Q: An arginine stands out at this site, next to a tryptophan on a strand of an (S)-ureidoglycine aminohydrolase cupin domain-containing protein from Burkholderiales. The target reads: MYCGVWRCEPGHWRIAFGPHEHELFTVLTGRCRVHAASGGWQEAGPGEALYLPPGFEGSFEVLEALTKTYAIVDRG

The starting antibody Fv reads: VH: EVKLEESGAELVRPGASVTLSCAASGYTFTDYAIHWVKQPPVGGLEWIGTLRPGYDMTAYNQNFKGRATLTADKSSSTAYMELRSLTSEDSAVYYCTRDEVGRAGGIYQNGMDYWGQGTSVTVSS VL: DIQMTQSPSSLSASLGGKVTITCQSSQDVGDFLGWYQHKPGKGPRLLIHYANILEPDIPSRFSGSGSGRDYSFSISNLEPEDTATYYCLQDFNYPWTFGAGTKLELK

How should I read the results?

A: However plausible, every structure and binding effect here is computed, not measured. H: and L: mark the antibody's heavy and light chains, each numbered sequentially; unprefixed residues belong to the target. Each design is compared with the reference, the best so far.

Q: H:Arg103, in CDR-H3, forms a salt bridge with Glu21. Does swapping H:Arg103 to Leu make the binder hold on more tightly?

A: Seemingly not; its predicted grip loosens. Leucine lies against Phe17, Glu21 and Ile72, but the bridge is gone, as is another between H:Arg52 and Glu57. Greasy contact probably cannot replace the charge pairing.

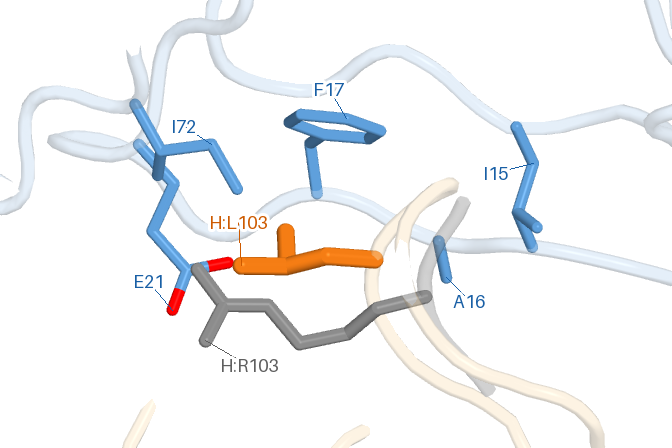
H:Arg103 to Leu near Phe17, Glu21 and Ile72, with the old side chain gray, the new one orange and target residues blue. In every panel, a dashed line is a polar contact in that particular model; a bond that most other predictions lack is treated as absent in the text.

Q: L:Asp91, in CDR-L3, pairs with that arginine, Arg14. Does L:Asp91 to Arg weaken or strengthen binding?

A: It weakens predicted binding sharply, and no reliable arrangement of the complex emerges. Two positive charges facing each other likely turn attraction into repulsion.

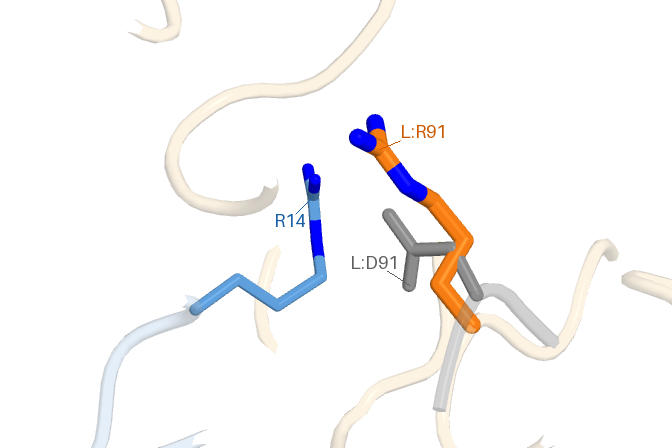
L:Asp91 to Arg beside Arg14, overlaid on the earlier pose.

Q: H:Ile107, in CDR-H3, rests on Trp13. Does H:Ile107 to Met make the binder stickier?

A: Yes, much stickier in the model, and this becomes the reference. Methionine touches Trp6 and Ile15 as well as Trp13; its longer, flexible chain probably fits this hydrophobic patch better. Nearby, H:Tyr108 gains contact with Arg14, and H:Gln109 a hydrogen bond to the His12 backbone.

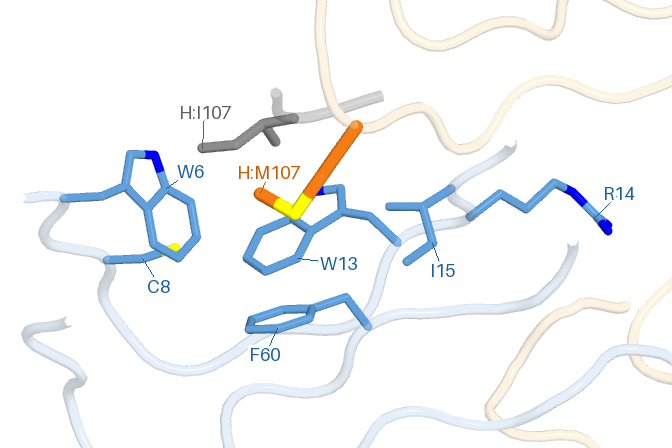
H:Ile107 to Met among Trp6, Trp13 and Ile15.

Q: Besides making that bond, H:Gln109 leans on Trp13. Is H:Gln109 to Glu likely to hurt the interaction?

A: Yes, it is predicted to hurt badly. Glutamate finds no lasting contact, H:Met107 leaves Trp6, and H:Tyr108 leaves Arg14. Glutamine's amide can donate a hydrogen bond to a backbone carbonyl and a carboxylate cannot, which may be what unsettles the loop.

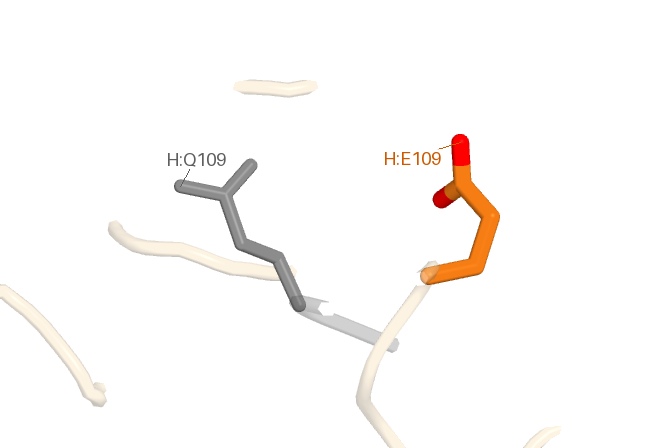
H:Gln109 to Glu, with the old binder overlaid on the new pose.

Q: L:Asp91 holds Arg14 through a salt bridge and a backbone hydrogen bond, while L:Asn93 touches Ala37. With L:Asp91 to Asn and L:Asn93 to Gly together, is the hold tighter?

A: Apparently not; the modelled grip is far looser, with no trustworthy pose. Losing the charge opposite Arg14 is the likely cause, though a more flexible, glycine-bearing loop could contribute.

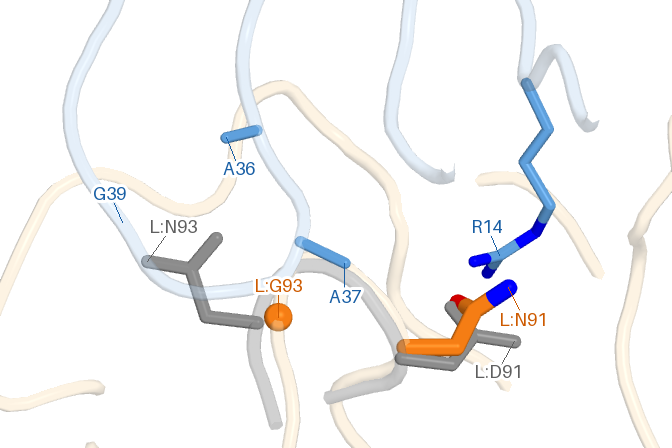
L:Asp91 to Asn and L:Asn93 to Gly near Arg14 and Ala37, overlaid on the earlier pose.

Q: H:Tyr108 bonds backbone to backbone with Arg14 and lies against it and Ile15. L:Gly30, in CDR-L1, grazes His12. Do H:Tyr108 to Asp and L:Gly30 to Leu weaken or strengthen binding?

A: The pair greatly weakens predicted binding. Leucine reaches His12 and His35, but aspartate only brushes Trp13, and its neighbours lose contacts with Trp6 and His12. The missing ring may have anchored CDR-H3, although neither swap is tested alone.

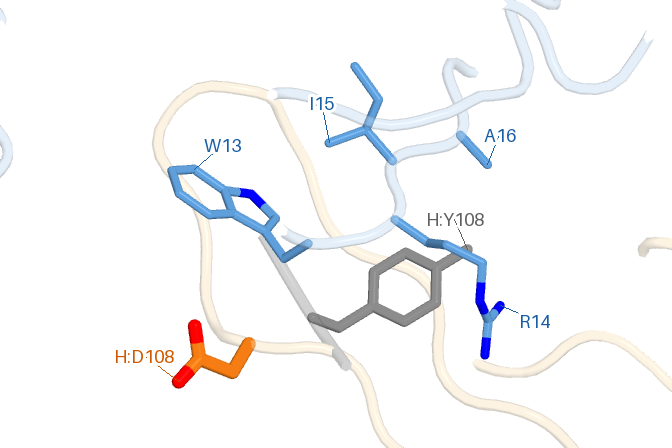
H:Tyr108 to Asp near Trp13, Arg14 and Ile15.

Q: L:Tyr94, in CDR-L3, sits against Ala37, bonds to its backbone and hydrogen-bonds to Glu57. Is the binder stickier with L:Tyr94 to Leu?

A: No, it is predicted to be far less sticky. Leucine keeps no stable contact, the binder shifts, and H:Arg52 loses its bridge to Glu57. Lacking tyrosine's reach and hydroxyl, it probably cannot secure this edge of the site.

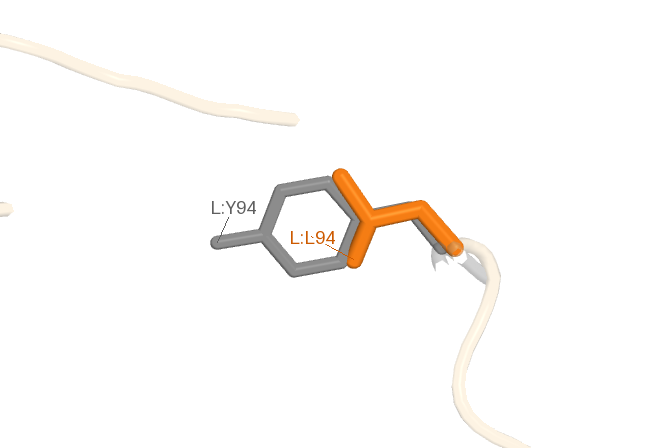
L:Tyr94 to Leu, with the old binder overlaid on the new pose.

Q: H:Ala104, in CDR-H3, has no consistent contact in the reference. Would H:Ala104 to Arg hurt?

A: No, the prediction is that it helps, and it becomes the reference. Arginine hydrogen-bonds to Tyr2, apparently reaching a polar partner that alanine cannot.

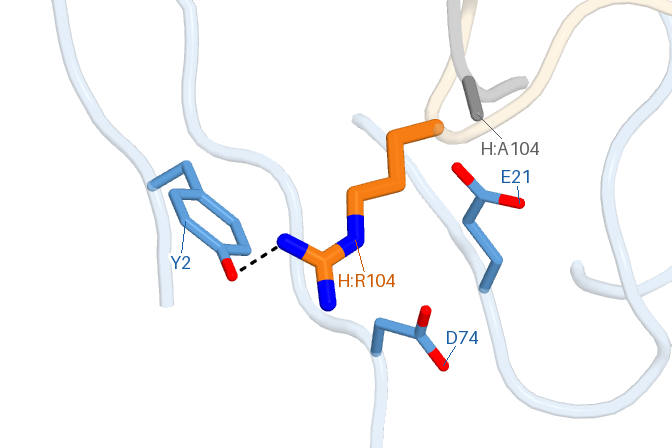
H:Ala104 to Arg near Tyr2, Glu21 and Asp74, with the old binder overlaid on the new pose.

Q: L:Tyr94 still engages Ala37 and Glu57. On this reference, does L:Tyr94 to Leu tighten the hold?

A: Seemingly not; the computed grip again loosens greatly, now without any dependable pose. The added arginine does not appear to make up for the tyrosine.

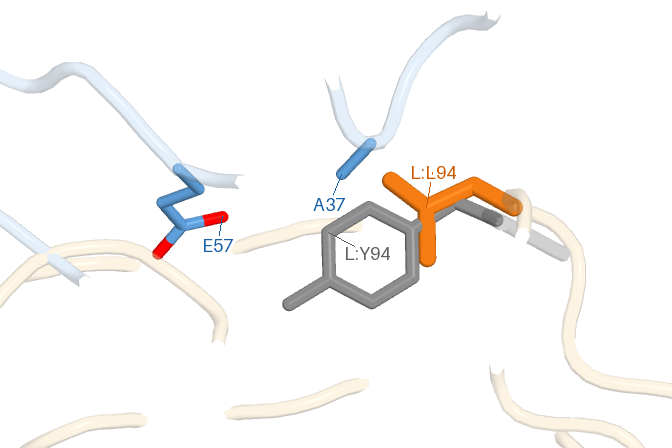
L:Tyr94 to Leu near Ala37 and Glu57, overlaid on the earlier pose.

Q: L:Glu55, in CDR-L2, makes no lasting contact. Does L:Glu55 to Gln weaken or strengthen binding?

A: Neither; predicted binding is steady, so the reference stays. Glutamine does not engage the target either, which likely explains why the charge matters little.

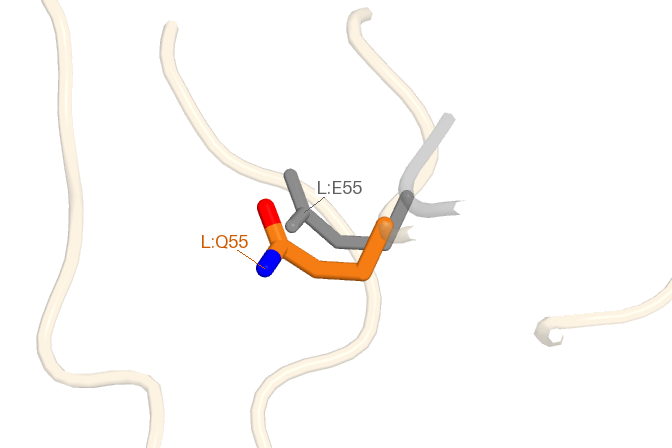
A close view of L:Glu55 to Gln.

Q: L:Gly30 skims His12, and L:Asn93 touches Ala37. Do L:Gly30 to Phe and L:Asn93 to Ile make the binder stickier?

A: No, it is about equally sticky in the model, and neither is kept. Phenylalanine meets His12 and His35, and isoleucine meets Gly39, but L:Phe92 loses His12. Gains and losses may cancel.

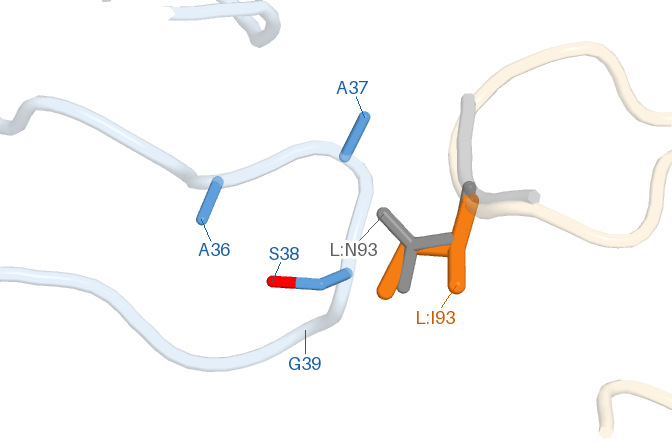
L:Asn93 to Ile near Ala36, Ala37 and Gly39.

Q: H:Gly102, in CDR-H3, only grazes Ala16, as L:Gly30 does His12. Are H:Gly102 to Lys and L:Gly30 to Phe likely to hurt?

A: No, together they are expected to help, and they form the new reference. Phenylalanine again covers the two histidines, while lysine hardly meets Ala16. Salt bridges form from H:Arg103 to Glu21 and H:Arg104 to Asp74, though H:Asp99 loses its bridge to Arg14. Lysine might reshape the loop, but neither swap can be credited alone.

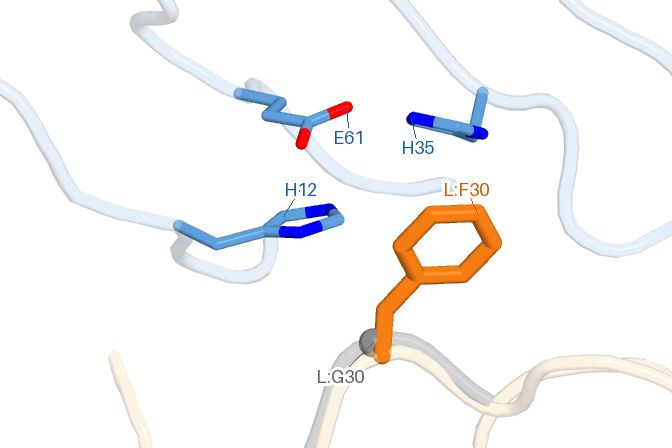
L:Gly30 to Phe near His12, His35 and Glu61.

Q: H:Arg104 now contacts Tyr2, Glu21 and Asp74. Does H:Arg104 to His give a tighter hold?

A: Seemingly not; the predicted grip stays similar, and arginine remains. Histidine hydrogen-bonds to Glu21, while H:Arg103 loses its bridges to Glu21 and Asp74. The contacts do not explain why this costs so little; perhaps a polar side chain that finds a partner suffices at 104.

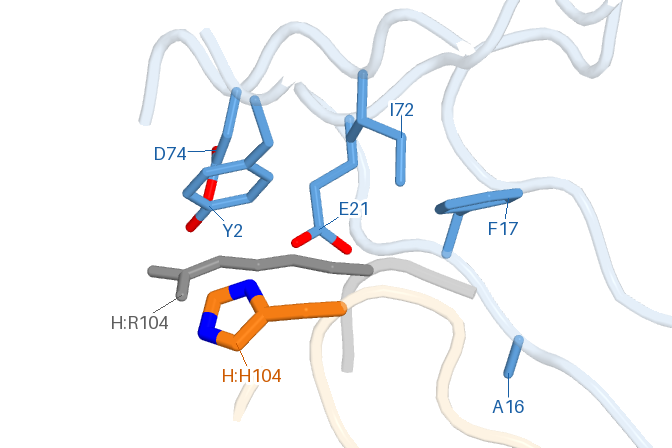
H:Arg104 to His near Tyr2, Glu21 and Asp74.

Q: H:Tyr55, in CDR-H2, lies on Gly18 and Pro19, and L:Asn93 lightly brushes Ala36, Ala37 and Gly39. Do H:Tyr55 to Phe and L:Asn93 to Leu weaken or strengthen binding?

A: Neither; computed binding holds level, and the reference stands. Phenylalanine spans Ala16 through Pro19, and leucine rests on Ala37 and Gly39. This tyrosine's hydroxyl looks dispensable.

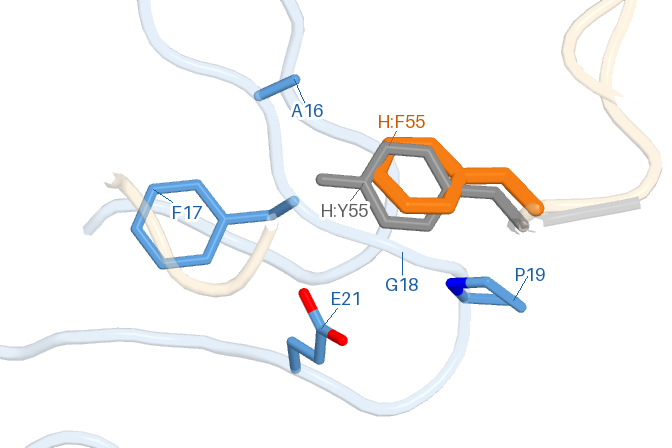
H:Tyr55 to Phe beside Ala16, Phe17, Gly18 and Pro19.

Q: With that tyrosine still on Gly18 and Pro19, does H:Tyr55 to Asn make the binder stickier?

A: No, less sticky by prediction. Asparagine keeps only Pro19, and H:Arg103 loses its bridge to Asp74. A broad ring probably covers this glycine-proline loop better than a small amide.

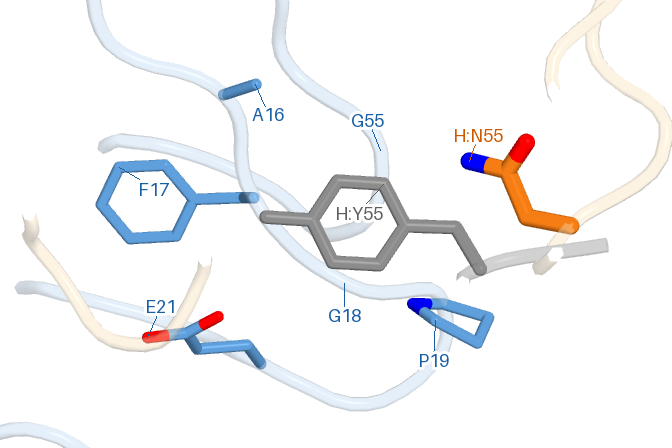
H:Tyr55 to Asn near Gly18 and Pro19.

Q: Which design is best overall?

A: The one carrying H:Ile107 to Met, H:Ala104 to Arg, H:Gly102 to Lys and L:Gly30 to Phe, predicted to bind far better than the start: VH: EVKLEESGAELVRPGASVTLSCAASGYTFTDYAIHWVKQPPVGGLEWIGTLRPGYDMTAYNQNFKGRATLTADKSSSTAYMELRSLTSEDSAVYYCTRDEVKRRGGMYQNGMDYWGQGTSVTVSS VL: DIQMTQSPSSLSASLGGKVTITCQSSQDVFDFLGWYQHKPGKGPRLLIHYANILEPDIPSRFSGSGSGRDYSFSISNLEPEDTATYYCLQDFNYPWTFGAGTKLELK

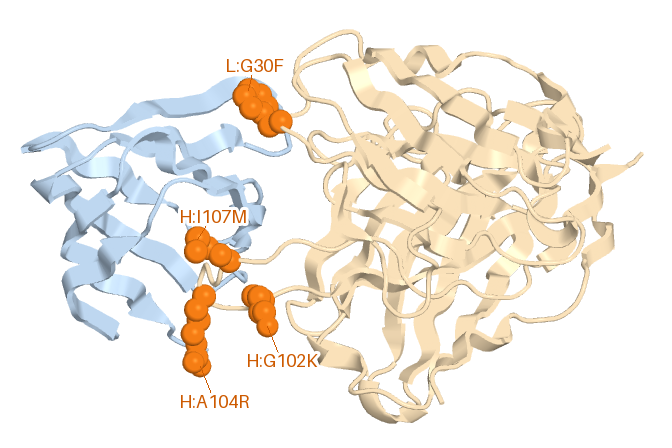
The whole final complex, with the target pale blue, the binder pale orange and changed side chains as orange spheres.

Q: What does this target want from a binder?

A: The predictions favor a negative charge at L:Asp91 facing Arg14, and flexible, hydrophobic H:Met107 over Trp6 and Trp13. They favor H:Gln109 as a hydrogen-bond donor to the His12 backbone, probably H:Tyr108 along Arg14 and Ile15, and L:Tyr94 linking Ala37 with Glu57. Near acidic Glu21 and Asp74, they prefer arginine at H:103 and accept arginine or histidine at H:104. An aromatic ring suits H:55, over Gly18 and Pro19. H:Lys102 and L:Phe30 are supported only as a pair, while L:55 and L:93 seem tolerant.

The models argue against reversing or removing the charge at L:91, putting acids at H:109 or probably H:108, shrinking H:55, and trading the polar contacts of H:Arg103 or L:Tyr94 for leucine.